# Designing a minibinder for a Streptomyces electron transfer flavoprotein domain

The target, a Streptomyces protein containing an electron transfer flavoprotein alpha subunit C-terminal domain, has this sequence: MWTDSHLRSGAETRIMRCGLEGIDDYESLDRAEIVIAVGRGVAPTDYGELEELRALLRAEIAATRAVTDASWLPHSRQVGVTARSISPRLYVATGVSGSPLHMVGVGRADSILAVNTEREAQMFRHSDVGIVGDWRAVFPLLCMEVRRHLGLPMPVSEPS

The starting design is a 64-residue minibinder: MTILLILNTGGEEVSFDAEDDDEKYEEIMKKFFGDDYEEVKKKTGSENPFALFISVFLYINFKK

In silico complex, binder last:
């Protein structure tokens, strides 16, 4: 039933996606050099923990269908065969299973990094680089190295 | 923390523990990252294999 999902913020056009390409806010996603994709492996209560890496990389957030069907993120962020295709320089798959239908939307990425707790996740088979681990443990380490690369101060132990 | 690293080259998957086998780590990093690996390794001093791995990966993705 379509009607059960279009009540929240009065954006019926943001929810209805067939043939309405020009009204979604995914132009920023289409032009993004760096994308952090969020799958079902990332609980929405933890989304705030994505923000440091997102800001450091100036990344756009993308979502799998499982995430957007659950209304955890807007459908305008969905990537896959029935949604948006993207071609970023770097695609960071976070808690993403890597279903073929999702990966069709990412096949033009220059480099794919996957972070997933499941050693056997299909996402690793589609990734140039994979890290088997909890993304909440991995992302702070990524942030440290990104800050070092950019010449930024380290966030840990800052006196306040 | 034990972190398993995975590299995928032409449909062949290579997995390795960055902290377990120095010779295998070195071989894989040179194969996948070439001269960029050597440059970053020299610059950072390579004390933490995971940190070095991430630094090289980021260097390649950000140098353009």
């Amino acid at each position: 039933m379509w009607t059960d999902s279009h009540l929240r913020s009065g954006a019926e056009t943001r929810i209805m996606r067939c043939g309405l390409e020009g009204i979604d806010d995914y132009e920023s996603l289409d032009r993004a050099e760096i994308v952090i994709a969020v799958g079902r492996g990332v609980a929405p209560t933890d989304y705030g923990e994505l923000e440091e890496l997102r800001a450091l990389l100036r990344a756009e957030i993308a979502a799998t269908r499982a995430v957007t069907d659950a209304s955890w993120l807007p459908h305008s962020r969905q990537v896959g065969v029935t949604a948006r295709s993207i071609s970023p320089r770097l695609y960071v798959a976070t808690g993403v299973s890597g279903s073929p239908l999702h990966m069709v939307g990412v096949g033009r990425a220059d480099s794919i990094l996957a972070v997933n707790t499941e050693r056997e996740a299909q996402m690793f088979r589609h990734s140039d680089v994979g890290i088997v681990g909890d993304w909440r443990a991995v992302f702070p380490l990524l942030c440290m190295e990104v800050r070092r690369h950019l010449g930024l101060p380290m966030p840990v132990s800052e006196p306040s | 923390m034990t972190i398993l690293l995975i590299l995928n080259t032409g449909g062949e998957e290579v997995s390795f523990d960055a902290e377990d086998d120095d010779e295998k780590y070195e071989e894989i990093m040179k194969k996948f990252f070439g001269d960029d690996y050597e440059e970053v390794k020299k610059k950072t001093g390579s004390e933490n294999p995971f940190a070095l791995f991430i630094s090289v990966f980021l260097y390649i993705n950000f140098k353009k």

The site has two parts. The binder's first strand pairs with the target's D128 to V132 stretch through backbone hydrogen bonds. Its third helix lies across a mostly hydrophobic surface that includes the target's I34, L90, L113, V129 and L142, beside the acidic E145.

Every structure here is predicted, and each verdict on binding is computed from the modelled interface rather than measured. Each mutant is built on and compared with the baseline, the best design so far. Mutations always name binder residues.

## The first strand and the third helix

What happens with L7P, in the first strand, where the leucine rests on the target's V129? The modelled interaction gets weaker, and the mutant has no reliable placement on the target. Proline restricts the backbone and lacks an amide hydrogen, so it probably distorts the strand between the binder's I6 and N8, which both make pairing bonds.

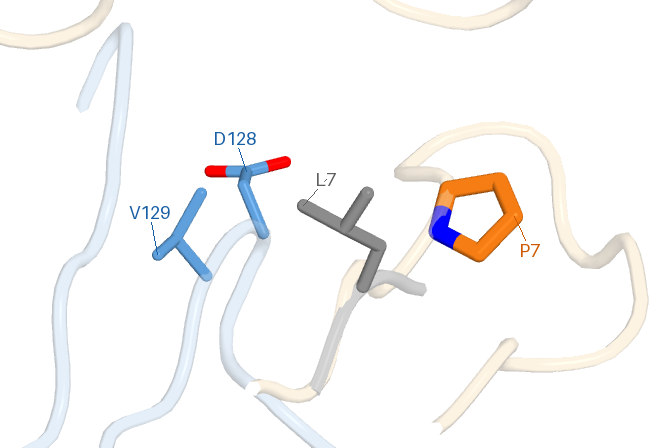
L7P, laid onto the baseline's pose, beside the target's D128 and V129, with the old side chain gray, the new one orange and target residues blue. Here and below, any dashes link polar atoms that lie close in one sampled model; the text counts only contacts that most of the models share.

How does L5H/L58F fare? The strand's L5 only grazes the target's G130 and I131, while the helix's L58 packs against its E145 and V146. Predicted binding weakens, with no dependable pose. One mutation adds polarity and the other bulk, and this mutant cannot separate their effects.

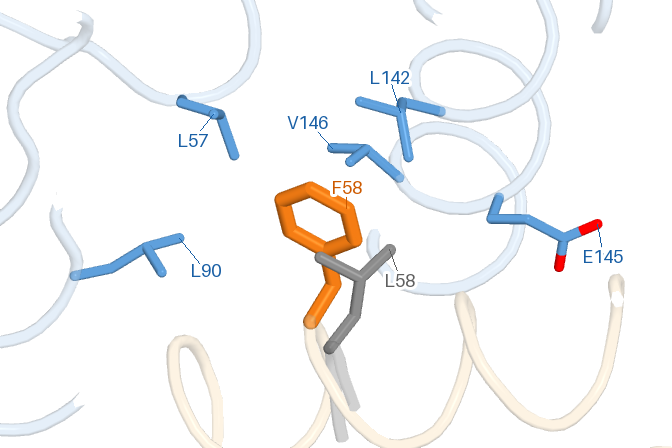
L58F with the target's L57, L90, L142, E145 and V146.

What does F57L do, where the helix's phenylalanine sits on the target's L90, L113 and V129? It weakens the modelled interaction and leaves the binder's position uncertain. Leucine is also hydrophobic, so the likely problem is that it fills this broad patch less well than a ring.

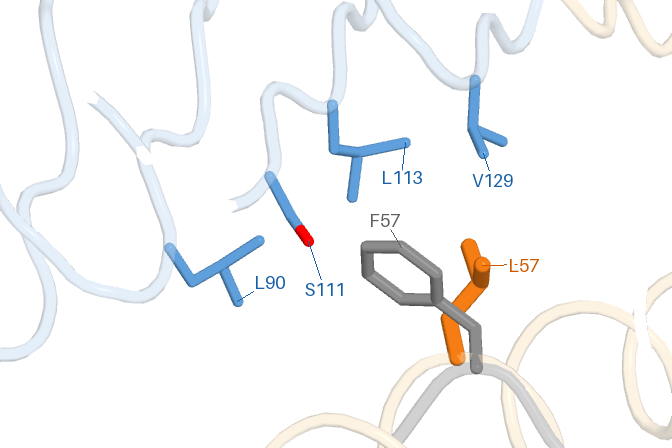
F57L with the target's L90, S111, L113 and V129.

What about S55N, which replaces a serine in the same helix that hydrogen bonds to the target's E145? The computed interaction is weaker, and no convincing complex emerges. Asparagine can donate hydrogen bonds too, but its longer side chain may not fit the same geometry.

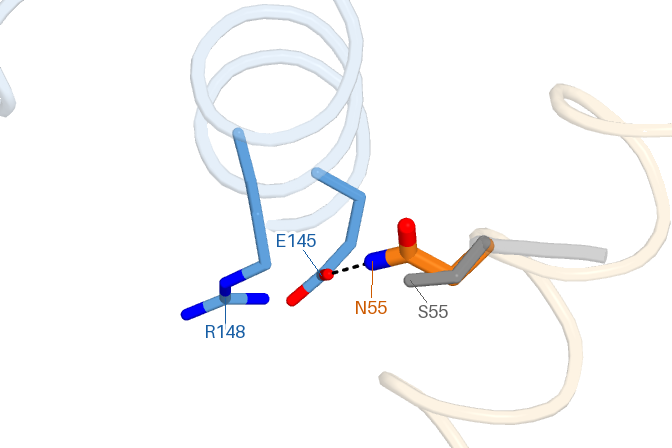
S55N with the target's E145 and R148.

## Along the target's E145 helix and its neighboring strand

What follows from S46I, at a loop serine with no steady hold on the target? The modelled interaction gets stronger, and this mutant becomes the baseline. The isoleucine packs against the target's R148. Arginine has a hydrocarbon stem beneath its charged tip, which plausibly offers a surface for a nonpolar side chain.

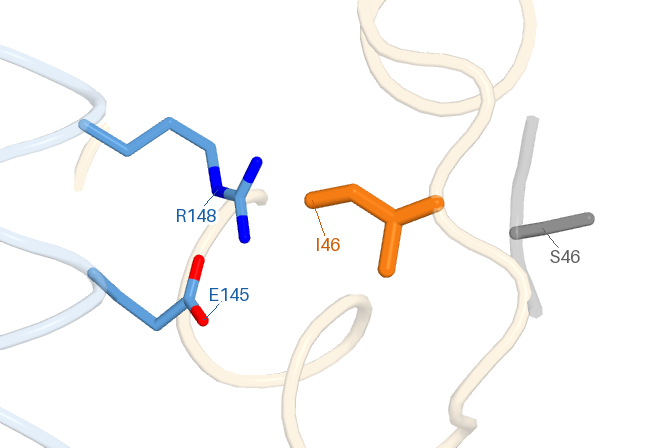
S46I with the target's E145 and R148.

How does T2F/L5Y compare? Near the binder's N-terminus, T2 brushes the target's V132, and L5 brushes its G130 and I131. The pair weakens predicted binding. Both new rings make only glancing contact, F2 with the target's V132 and Y5 with its G130, although the binder's L7 picks up packing on V129. These contacts do not explain the decline.

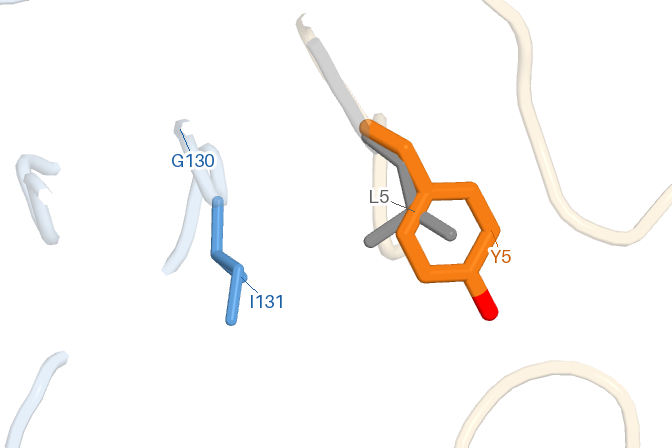
L5Y with the target's G130 and I131.

What comes of A51F/L58V in the third helix, where A51 now just reaches the target's E145 and L58 lies on its E145 and V146? The result is a weaker modelled interaction. F51 meets the target's L141, and V58 adds H149 to the leucine's partners. Some packing appears elsewhere, but the binder's I46 loses the target's R148, and its N61 loses a hydrogen bond to S111. The helix may have shifted, through either mutation or both.

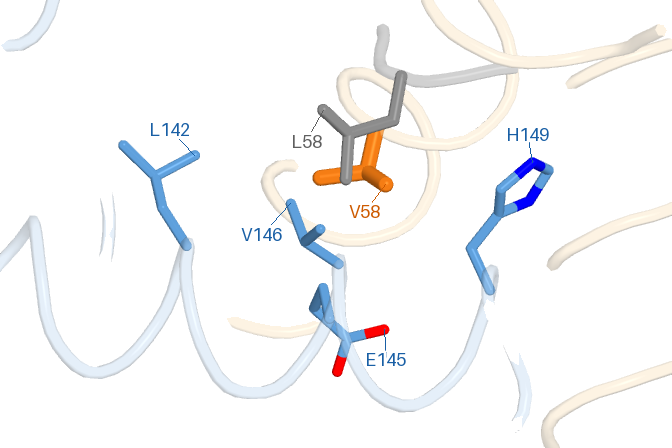
L58V with the target's L142, E145, V146 and H149.

What is the effect of G11D/K63F, given that neither the loop glycine nor the lysine near the end of the third helix has a steady target contact? The computed interaction strengthens, and both mutations enter the baseline. D11 stays clear of the target, while F63 packs on its V146, H149 and L150. The binder's S55 also gains hydrogen bonds to H149. The ring covering more of the target's helix is the likelier explanation, though neither mutation is tested alone.

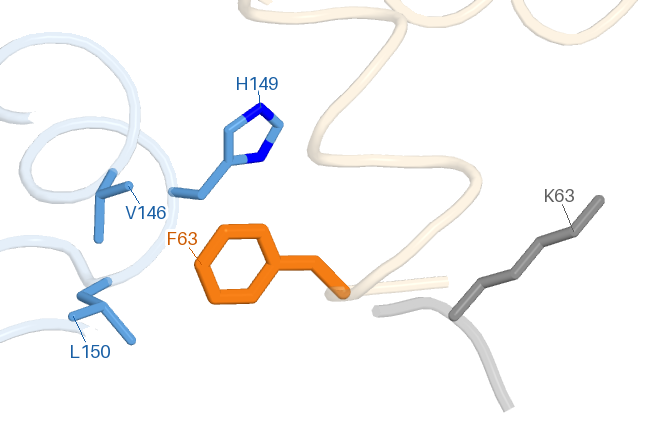
K63F with the target's V146, H149 and L150.

## The strand edge and the hydrophobic surface

How does the strand respond to L4Q? The leucine packs on the target's R119 and V132 and pairs with V132 through its backbone. The modelled interaction holds about level, so the baseline stays. Glutamine keeps those contacts and adds a hydrogen bond to R119, which may simply offset the loss of a hydrophobic side chain.

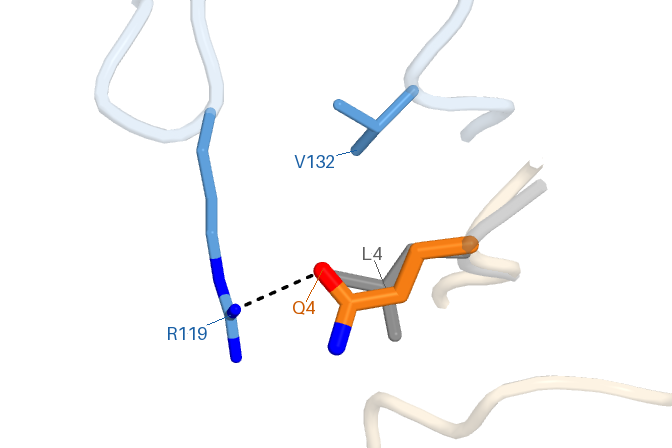
L4Q with the target's R119 and V132.

What does I54W do in the third helix, where the isoleucine sits against the target's L141, L142 and E145? Predicted binding becomes far weaker. Tryptophan keeps those partners and reaches the target's L113, I131 and V138, and the binder's L58 gains H149. However, the binder's Y59 loses H149 and its F63 loses V146. The large ring probably wedges the helix out of position, so touching more residues need not mean fitting better.

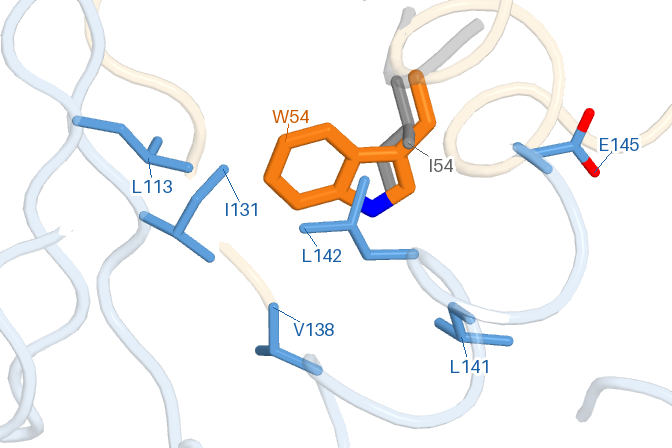
I54W with the target's L113, I131, V138, L141, L142 and E145.

How about F62L, near the helix's end? The phenylalanine packs on the target's I34 and L57, and its backbone hydrogen bonds to R89. This mutation strengthens the modelled interaction and is carried forward. Leucine keeps the target's I34 and trades L57 for L90, while the binder's F63 slips off V146. The smaller side chain may settle more comfortably here, though the contacts alone do not show why.

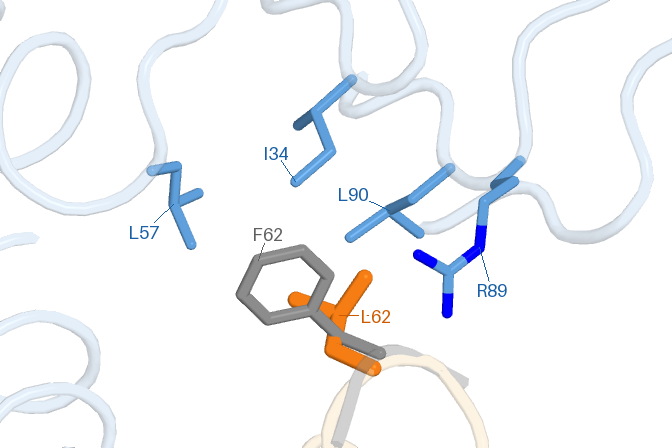
F62L with the target's I34, L57, R89 and L90.

What happens with F32K, in the first helix, at a residue with no steady target contact? The modelled interaction gets weaker. Lysine merely skims the target's D128, and the binder's S55 regains a hydrogen bond to E145. Neither accounts for the drop. The phenylalanine may instead support the binder's own fold.

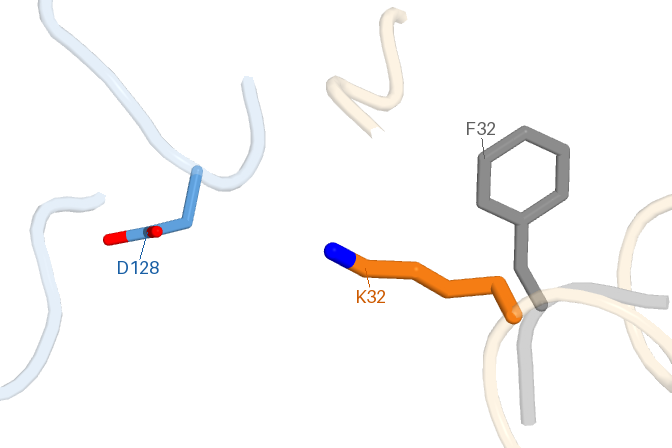
F32K with the target's D128.

What does L58F do by itself, replacing the leucine on the target's E145 and V146? Computed binding is essentially unchanged, and the leucine stays. The ring packs on the target's L142 and V146, apparently an even exchange. This points to L5H as the trouble in L5H/L58F, although the baseline has changed since then.

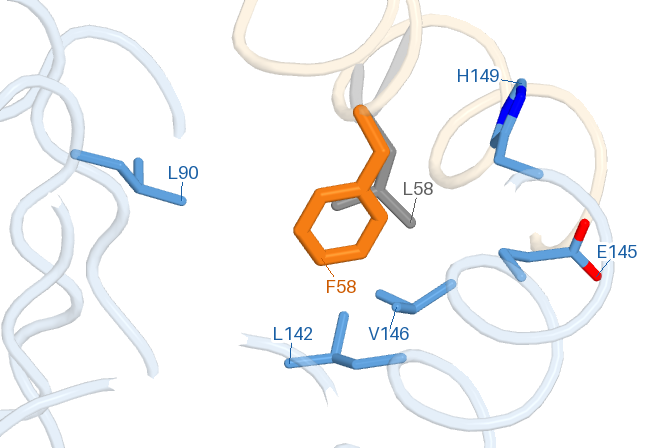
L58F with the target's L90, L142, E145, V146 and H149.

## The rim of the interface

How does I3L/L4E perform? I3, just before the strand, lightly touches the target's I131, V132 and V138, while L4 packs and pairs with V132. The modelled interaction is neither stronger nor weaker, and the baseline stands. L3 packs on the target's I131, and E4 keeps V132 while forming a salt bridge with R119. An exposed charge pair may gain little over contact with water.

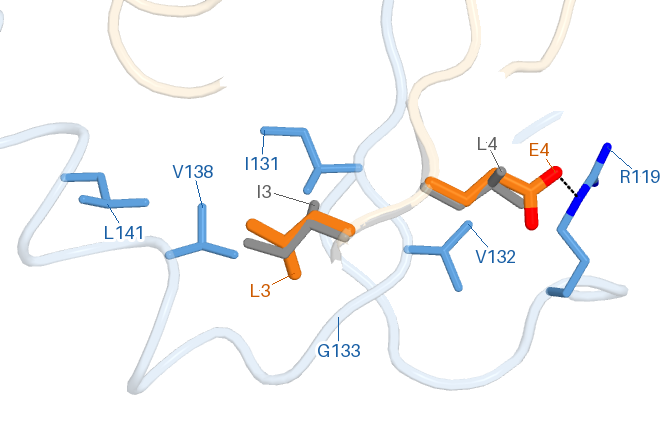
I3L/L4E with the target's R119, I131, V132, G133, V138 and L141.

What about I3L/F50Y, which changes the same lightly touching isoleucine along with a third-helix phenylalanine lying on the target's I131 and L141? Predicted binding strengthens, and the pair joins the baseline. L3 packs on the target's I131 and V138, while Y50 only grazes L141. The binder's I54 gains I131 and its S55 bonds to E145, but its I6 and E13 lose R119. Repacking around I131 is a plausible cause, though neither mutation can take the credit alone.

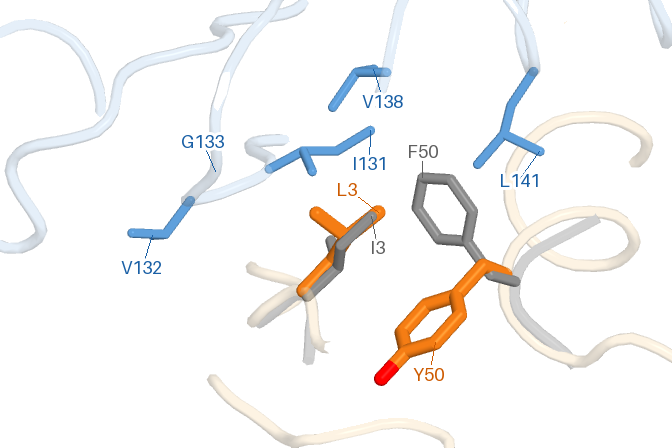
I3L/F50Y with the target's I131, V132, G133, V138 and L141.

What results from I46V/Y59F, where the loop's I46 rests on the target's R148 and the helix's Y59 on its H149? The modelled interaction stays much the same, so neither is kept. Both new residues retain those partners, and the binder's A51 gains packing on E145. The lost methyl and hydroxyl groups appear dispensable.

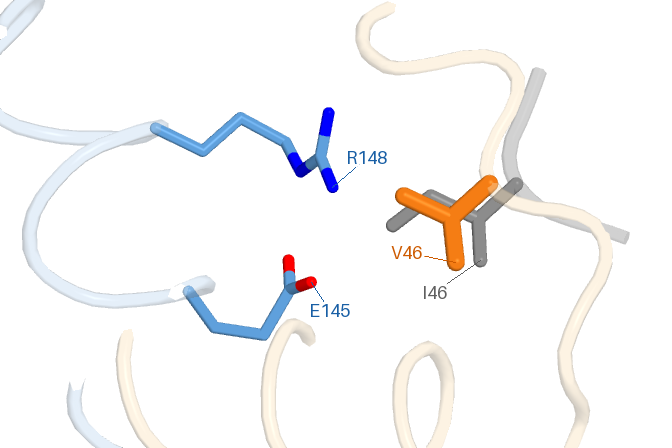
I46V with the target's E145 and R148.

## What this target wants

The best design carries I3L/G11D/S46I/F50Y/F62L/K63F, and its modelled interaction is far stronger than the starting design's, with a confidently predicted interface: MTLLLILNTGDEEVSFDAEDDDEKYEEIMKKFFGDDYEEVKKKTGIENPYALFISVFLYINLFK

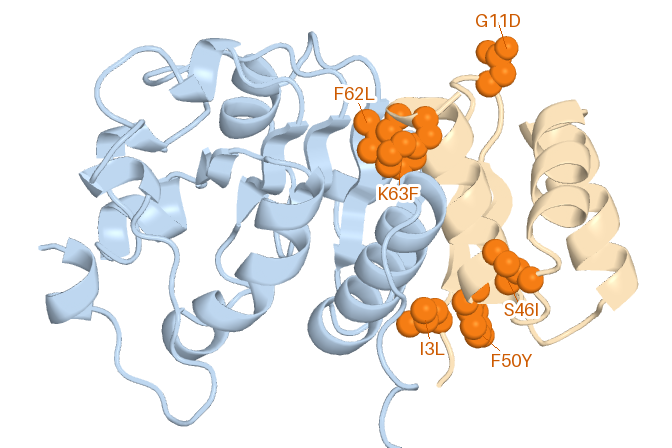
The whole final complex, with the target pale blue, the binder pale orange and side chains that differ from the start as orange spheres.

The predictions favor an intact strand, with binder positions 4, 6 and 8 pairing with the target's V132, G130 and D128. Position 4 accepts leucine, glutamine or glutamate. Proline at 7 is disfavored, as are the mutants carrying histidine or tyrosine at 5.

On the third helix, they favor side chains of fitting size: isoleucine at 54 against the target's L141 and L142, phenylalanine at 57 over L90, L113 and V129, leucine or phenylalanine at 58 on V146, and leucine at 62 against I34 and L90. A small serine at 55 serves the target's E145 and H149.

At the rim, the favored designs put a branched hydrophobic residue at 46 on the target's R148, aromatic rings at 59 and 63 by H149, and leucine at 3 on I131, together with tyrosine at 50. The models argue against tryptophan at 54, asparagine at 55, leucine at 57 and lysine at 32, and show no gain from the polar side chains offered to the target's R119.